Target, barstar (barnase inhibitor) from Microlunatus, possibly one domain of the full protein: MSGLRGGVRRVLGPAEEVGALLAEDGWDVGLVPRAGDDAALWDGLTSALALPGWFGRNLDALEEALHDLERPTALVVAAWWAYATARPDRWASLLELLTGRSAEEPPLLVVLAD
Starting binder, a nanobody: QVKLEESGGGLVQAGGSLRLSCAASGRTSSILFMGWFRQTPGKERELVAAIDWTSGSTHYADSVKGRFTISRDNAKSTVYLQMNSLKPEDTAVYYCAALLVDSLGFYWGPGTQVTVSS

Predicted complex (target, then binder):
């Protein structure tokens, strides 16, 4: 429990299997399905983090939601390259935000999966 | 860090062909993806073609399927884009891009202009 560490890392493997292993290790796991556009990305993040229907669906709103996390959280992004190649500049902005948060407590782990 | 160097851009008539090359140097053993994006003024960069460096699988934007072919030379850490049946709509700055296993985003080349005249 106290040994859980945040970060951003790439894994080779199915997102569901990675998520199951992380849950066994004590993480609250949110799964972001493959996203080929902005709508799919924001739908996935909303679901993965159990955000309310009034969630603003932008980076500022996401940053605030991530600050409100109360337990070690793992965000597993399936087929991560789909959004990264569709919107490379927006992906860079998202990763910068996630990386910044991943250095804070409680731990956030972001896993980029197949 | 990787450095990317593109070559092969230029001016070509509609229906013609060009071949772009991009050589990577530096931490090339960490490359996960290499490929090509393009950008026209006022728009975001869009994917043209990419190769997954681990599996060799290729991906193409719908607008270039059947006309463009991406290939690689792993020993030289080089990716190529063969562009056939060029259309004026293909006019753009073409950027080589690489994603490393530990990177937070793409590394970009300086870009090469491709201009297709009618």
């Amino acid at each position: 429990m106290s040994g859980l560490r945040g970060g951003v890392r790439r894994v080779l493997g199915p997102a569901e299997e990675v998520g199951a292993l992380l849950a066994e290790d004590g993480w609250d796991v949110g799964l972001v399905p493959r996203a080929g556009d902005d709508a799919a990305l924001w739908d996935g993040l909303t679901s993965a983090l159990a955000l309310p229907g009034w969630f603003g669906r932008n980076l500022d709103a996401l940053e605030e939601a991530l600050h409100d996390l109360e337990r070690p959280t793992a965000l597993v992004v399936a087929a991560w390259w789909a959004y990264a190649t569709a919107r490379p500049d927006r992906w860079a902005s998202l990763l910068e935000l996630l990386t910044g948060r991943s250095a804070e407590e409680p731990p956030l782990l972001v896993v980029l999966a197949d | 860090q990787v450095k990317l160097e593109e070559s092969g851009g230029g001016l070509v008539q509609a229906g013609g062909s060009l071949r772009l090359s991009c050589a990577a140097s530096g931490r090339t053993s960490s490359i996960l993806f290499m490929g090509w994006f393009r950008q026209t003024p006022g728009k975001e960069r869009e994917l043209v073609a990419a190769i997954d460096w681990t599996s060799g699988s290729t991906h193409y934007a719908d607008s270039v399927k059947g006309r463009f072919t991406i290939s690689r030379d792993n020993a030289k850490s080089t990716v190529y884009l063969q562009m056939n049946s060029l259309k004026p709509e293909d006019t753009a700055v073409y950027y080589c891009a690489a994603l490393l296993v530990d990177s937070l985003g793409f590394y970009w080349g300086p870009g090469t202009q491709v201009t297709v005249s009618s």

Barstar is best known as the tight-binding intracellular inhibitor of the ribonuclease barnase. Both chains are numbered sequentially from the first residue shown, so binder positions do not follow an antibody numbering scheme.

The site combines strand residues V8, R9, R10 and L112 with helix residues W80, W81, A84, T85, P88, D89, R90, W91 and L95, and with D114 in a loop. It is largely greasy and aromatic, with charges at its edges. In the starting binder, CDR1 places L32 on target R10 and W80, and F33 on W81, which H59 of CDR2 also contacts. In CDR3, L99 meets W80, L104 meets V8 and L95, and F106 meets A84 and P88. From the framework, F37, L47 and W108 cover T85 and P88, while E44 forms a salt bridge with R90.

All structures here are modelled, and every verdict on binding comes from a computed judgement of the interface, not from an experiment. Each design is compared with the reference, meaning the best design so far; at first this is the starting binder.

### Design 1

It is through L104->F, in CDR3, that the binder is modified, and its predicted affinity for the target rises. In the reference, L104 touches target V8 and L95. F104 covers V8, R9, R10, L95 and L112, and its backbone hydrogen-bonds to W91. The binder also shifts its pose: the backbones of L100, V101 and S103 now bond to R10, while L32 loses R10, and F33 and H59 lose W81. The larger aromatic side chain probably fills this greasy patch more fully. The mutation is carried forward.

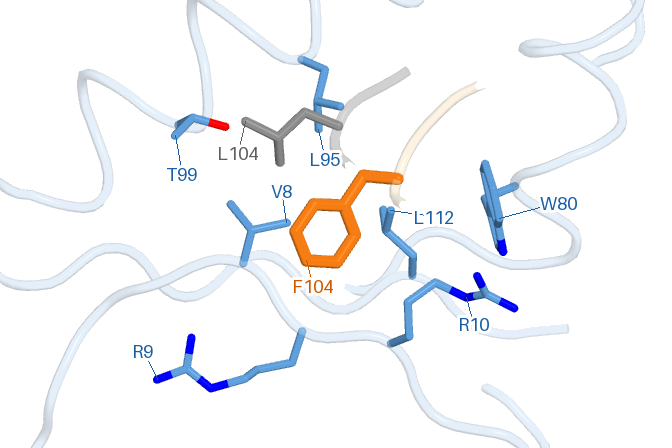
L104->F in close-up, with the old side chain in gray, the new one in orange and target residues V8, R9, R10, W80, L95, T99 and L112 in blue. Each close-up shows one of several predicted models, with close polar atoms joined by dashes; the description keeps to bonds found in a majority of the models.

### Design 2

The predicted effect of F106->L on binding is strongly negative. In the reference, F106 of CDR3 lies against target A84 and T85. For L106 the model gives no pose firm enough to read contacts from, so the loss cannot be traced in detail. Leucine is greasy too, but smaller and without a ring, which may leave this surface poorly covered. The reference is unchanged.

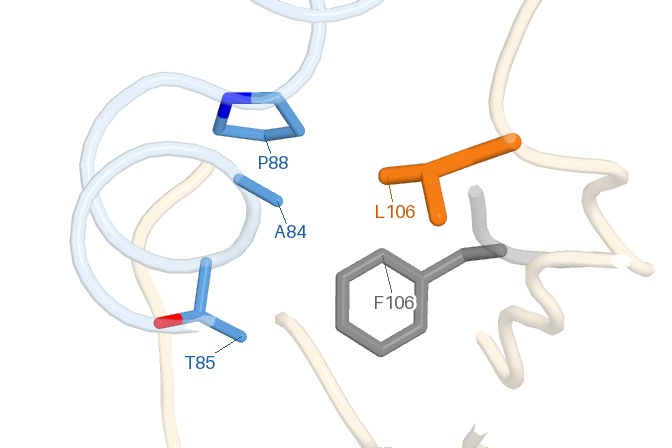
F106->L in close-up, with target residues A84, T85 and P88.

### Design 3

Following F104->I, the target is predicted to be bound worse than by the reference. F104 spans target V8, R9, R10, L95 and L112, with a backbone hydrogen bond to W91. The placement of I104 is too uncertain to say which of these survive. Isoleucine keeps the greasy character but lacks the size and the ring of phenylalanine, a likely reason for the loss. F104 stays.

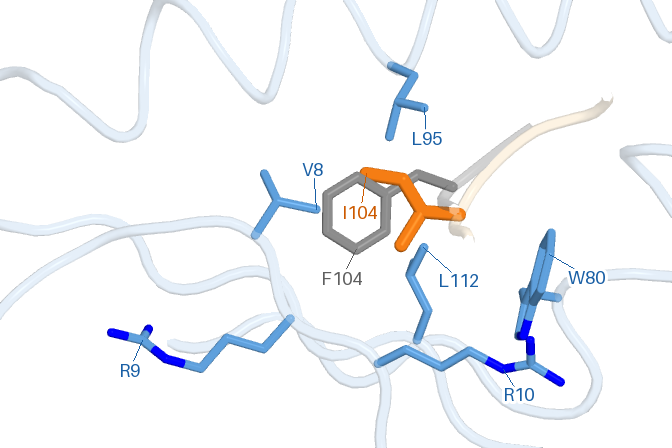
F104->I in close-up, with target residues V8, R9, R10, W80, L95 and L112.

### Design 4

With D102->N, the binder is predicted to bind the target less tightly. D102, in CDR3, makes only marginal contact with target R10, and N102 has no lasting contact at all. The larger changes lie nearby: the backbones of L100 and V101 lose their hydrogen bonds to R10, and E44 no longer lies against R90. Those losses fit the outcome, but the contacts do not show how so small a swap, which mainly removes a negative charge, would cause them. D102 is kept.

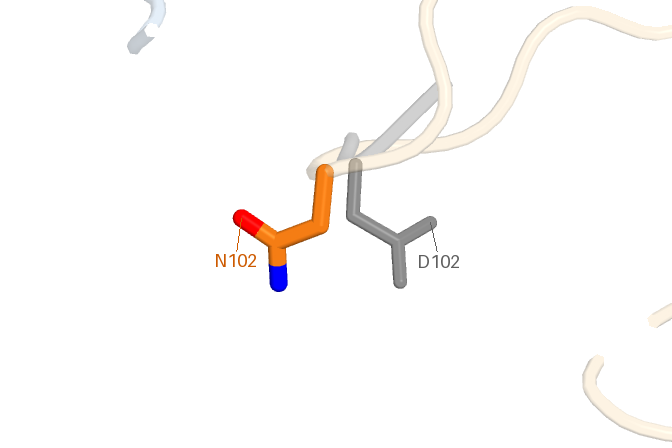
D102->N in close-up, with the old binder laid onto the new pose and no target residue close enough to be drawn.

### Design 5

Curator note — with F106->T in place, the binder plausibly binds the target much worse, according to the prediction. F106 rests on target A84 and T85, and the model cannot settle on a trustworthy position for T106. Threonine is small and partly polar, so it probably cannot replace the greasy surface of the ring. As with leucine at this position, the reference keeps F106.

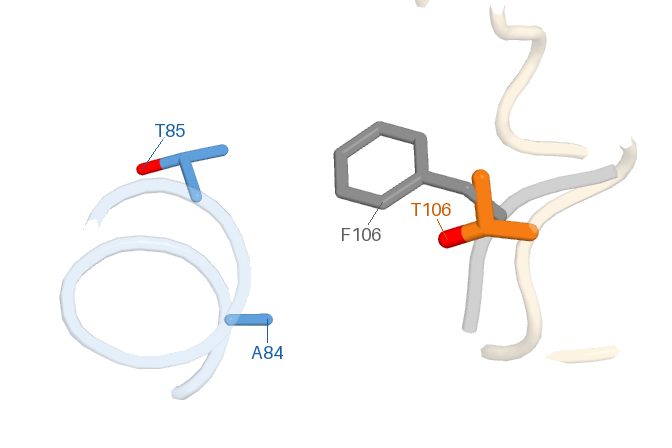
F106->T in close-up, with the variant laid onto the earlier design's pose and target residues A84 and T85 drawn.

### Design 6

It is through F33->R, in CDR1, that the binder is modified, and its predicted affinity for the target rises. Since the pose shift of the first design, F33 has had no lasting contact with the target. R33 only grazes target W81, while L47 in the framework regains T85. These modest changes do not fully explain the gain; one possibility is that a charged side chain suits a largely uncovered position better than a greasy ring. R33 joins the reference.

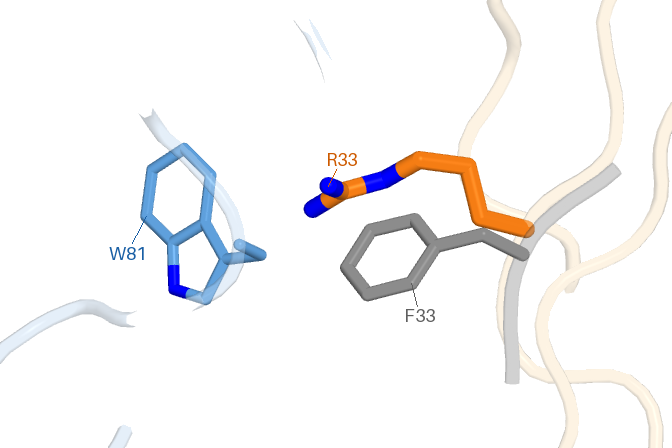
F33->R in close-up, with target residue W81.

### Design 7

The predicted effect of L99->I on binding is positive. Both L99 and I99, in CDR3, pack against target W80. The one other change looks unhelpful: E44 comes close to D89, which carries the same negative charge. The contacts therefore do not explain the improvement. The two side chains are equally greasy and differ only in shape, so a slightly better fit against W80 is possible but not shown. I99 is carried forward.

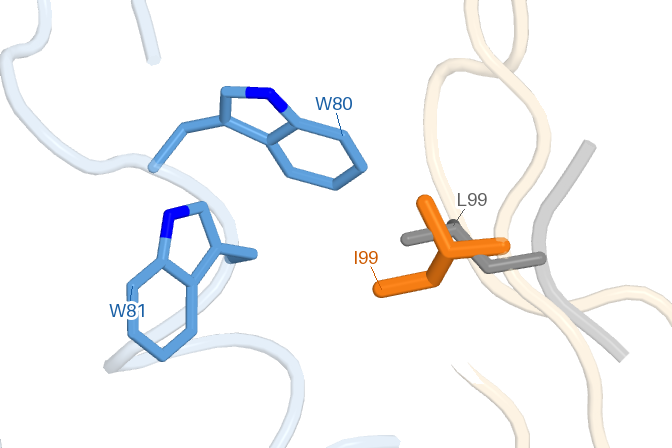
L99->I in close-up, with target residues W80 and W81.

### Design 8

Following G105->L, the target is predicted to be bound worse than by the reference. G105, in CDR3, has only slight contact with target W80 and W91. L105 packs against A92 and L95, and F106 gains P88, so the greasy contact grows while the prediction declines. Glycine has no side chain, and making room for one here may cost more than the new contacts return. G105 remains.

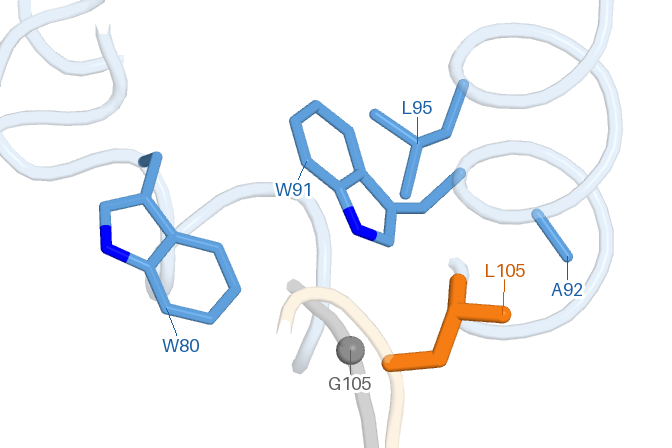
G105->L in close-up, with target residues W80, W91, A92 and L95.

### Design 9

With S103->R, the binder is predicted to bind the target much less tightly. In the reference, the backbone of S103, in CDR3, hydrogen-bonds to target R10. That bond disappears, and R103 makes only light contact with R10 and W80. F106 gains P88, and E44 is no longer near D89, yet neither change rescues the design. Losing the backbone bond to a bulkier residue is the likeliest reason. The reference keeps S103.

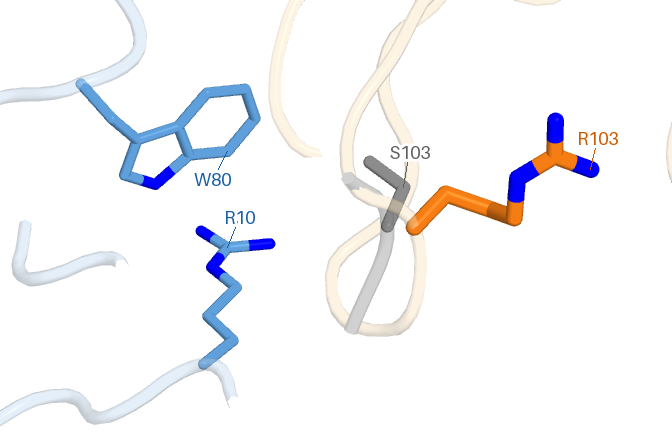
S103->R in close-up, with target residues R10 and W80.

### Design 10

Curator note — with S103->L in place, the binder plausibly binds the target much worse, again by prediction. The contacts change just as they do with arginine: the backbone bond to target R10 is lost, L103 only brushes R10 and W80, F106 reaches P88, and E44 moves away from D89. Since leucine is uncharged, charge alone cannot account for both results; size, with the lost bond, fits both. S103 stays.

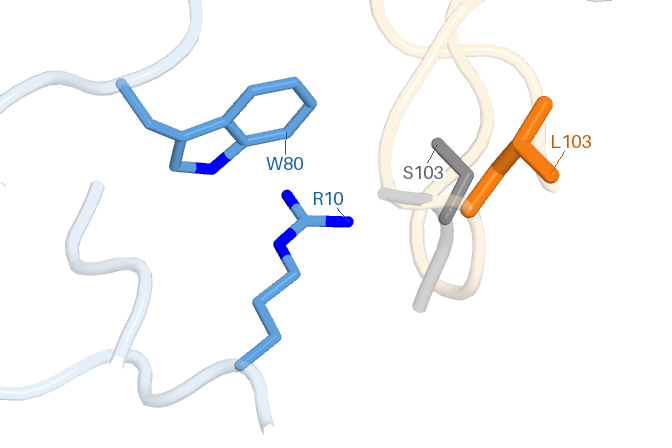
S103->L in close-up, with target residues R10 and W80.

### Design 11

It is through L32->F, L100->I and D102->G together that the binder is modified, and its predicted affinity for the target rises. L32, in CDR1, has only slight contact with target R10 and D114, whereas F32 packs against W81 and D114. In CDR3, I100 keeps the backbone bond to R10, G102 stays at the margin of R10 as D102 did, and V101 loses its backbone bond. The new aromatic contact with W81 is a plausible contributor, but this design cannot divide the credit. All three mutations enter the reference.

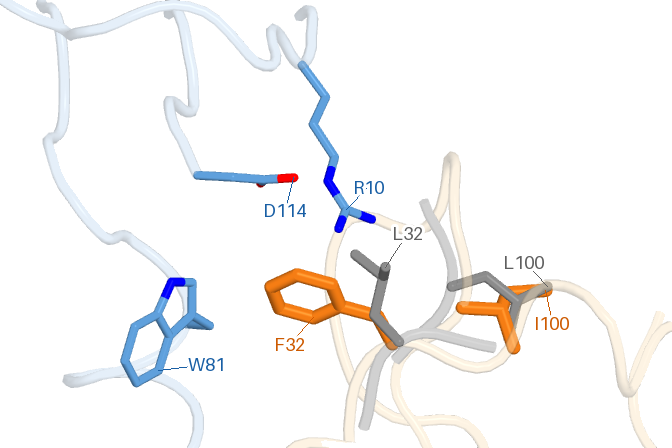
L32->F and L100->I in close-up, with target residues R10, W81 and D114.

### Design 12

The predicted effect of I99->F on binding is strongly negative. I99 packs against target W80, but F99 has no dependable modelled position, so its contacts cannot be compared. The ring is bulkier than either aliphatic side chain tried here, and may not fit the space beside W80. I99 is retained.

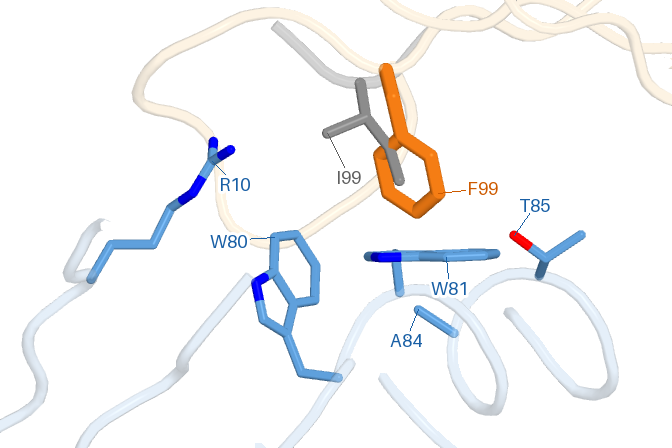
I99->F in close-up, with target residues R10, W80, W81, A84 and T85.

### Design 13

Following F32->L, the target is predicted to be bound much worse than by the reference. This mutation reverses one of the three changes in design 11 and so tests it alone. F32 packs against target W81 and D114; L32 is left with slight contact to R10 and D114, and F106 gains A84. Losing the aromatic contact with W81 is the probable cause. F32 therefore matters in this background, and it stays.

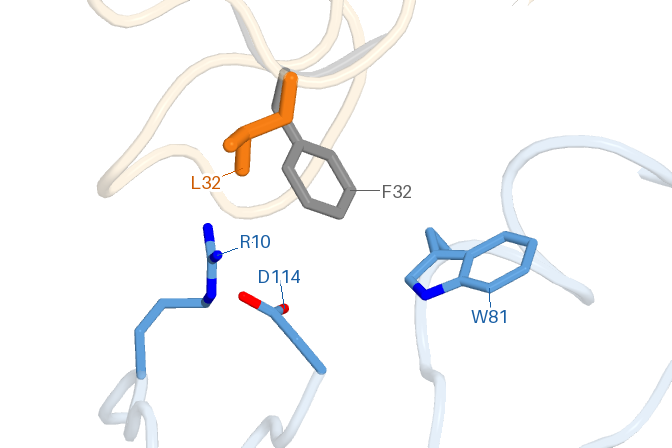
F32->L in close-up, with target residues R10, W81 and D114.

### Design 14

With F32->L, G102->E and G105->L, the binder is predicted to bind the target much less tightly. L32 now packs against target R10 and W80 instead of W81 and D114. E102 finds no lasting contact, and L105 again meets A92 and L95. F104 gains W80 and F106 gains P88, but in the framework E44 no longer packs on R90, and R45 loses both its salt bridge and its backbone hydrogen bond to D89. F32->L and G105->L each lowered the prediction when tried alone; the share of G102->E is unknown. The reference stands.

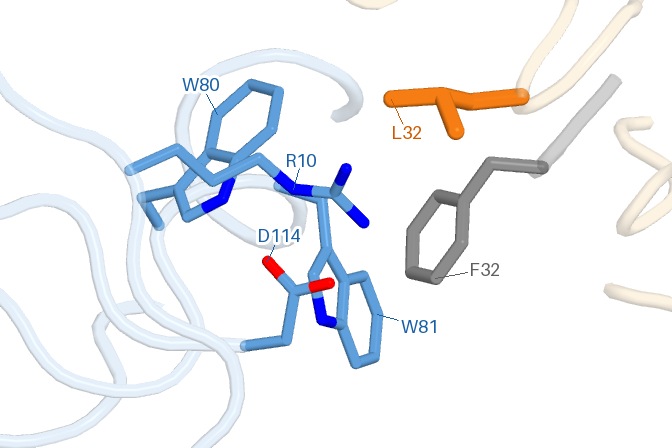
F32->L in close-up, with target residues R10, W80, W81 and D114.

### Design 15

Curator note — with R33->I, S103->T and F104->L in place, the binder plausibly binds the target worse, as predicted. I33 still packs against target W81, and T103 keeps the backbone bond to R10. L104 keeps L95, L112 and the backbone bond to W91, but loses V8 and R10. The smaller side chain at 104 is the clearest change in contacts, though the three mutations cannot be separated here. None is adopted.

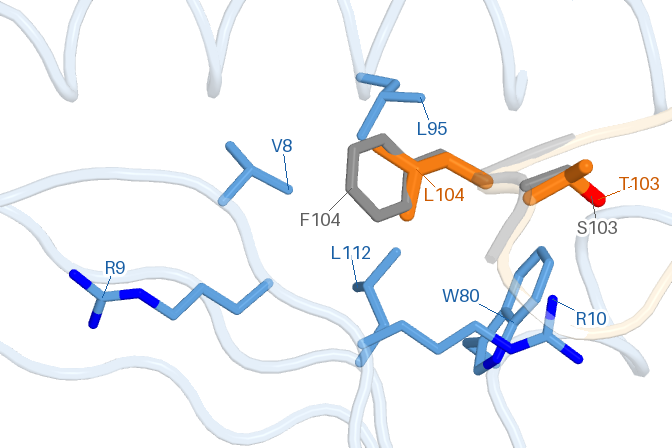
F104->L and S103->T in close-up, with target residues V8, R9, R10, W80, L95 and L112.

### Design 16

It is through R33->W, G102->T and S103->N that the binder is modified, and its predicted affinity for the target falls sharply. None of the three new residues holds a lasting contact, so R33's packing on target W81 and S103's backbone bond to R10 are both gone. F32 moves from W81 to R10 and W80, F106 gains A84, E44 no longer packs on R90, and R45 loses its backbone bond to D89. The broad loss of contacts fits the result, without showing which mutation is responsible. The reference is unchanged.

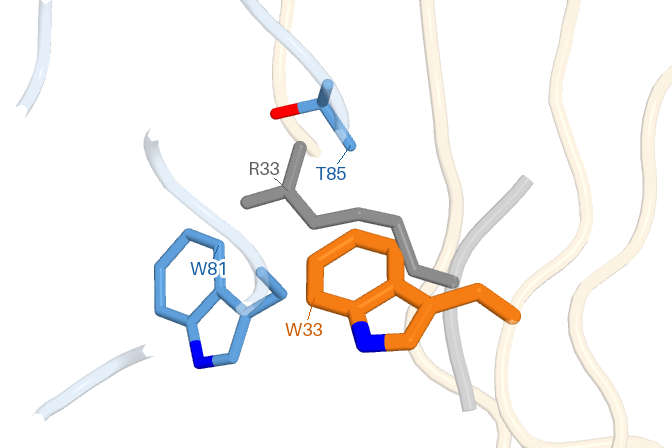
R33->W in close-up, with target residues W81 and T85.

### Final design and lessons

The best design overall is design 11, predicted to bind far better than the starting binder. It carries L32->F, F33->R, L99->I, L100->I, D102->G and L104->F: QVKLEESGGGLVQAGGSLRLSCAASGRTSSIFRMGWFRQTPGKERELVAAIDWTSGSTHYADSVKGRFTISRDNAKSTVYLQMNSLKPEDTAVYYCAAIIVGSFGFYWGPGTQVTVSS

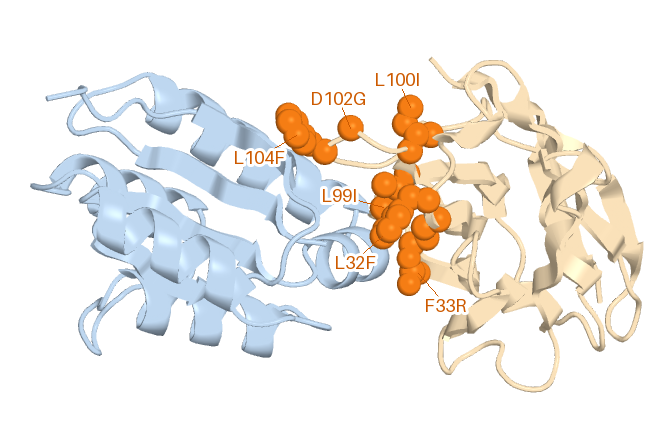
The whole final complex, with the target in pale blue, the binder in pale orange and the side chains that differ from the start as orange spheres.

The predictions favor large aromatic side chains at three binder positions. F104 covers target V8, R10, L95 and L112, and leucine and isoleucine both do worse there, although leucine's second test came with other mutations. F106 sits by T85, where leucine and threonine are both strongly disfavored. F32 packs on W81 and D114, and returning it to leucine alone is costly.

Size is not welcome everywhere. Position 99, against W80, favors isoleucine over leucine and strongly disfavors phenylalanine. S103 should stay small enough to keep its backbone bond to R10; arginine and leucine both lose it. G105 is best left as glycine, even though leucine there gains contacts.

Arginine is favored over phenylalanine at position 33, while isoleucine and tryptophan were tried only within losing combinations. At position 102, asparagine does worse than aspartate, but glycine arrived with two other mutations, so its own value, like that of I100, is unsettled. In the framework, E44 pairs with R90 and R45 with D89. Neither was mutated, but contacts in this area weaken in several losing designs, so preserving these opposite charges is a sensible precaution.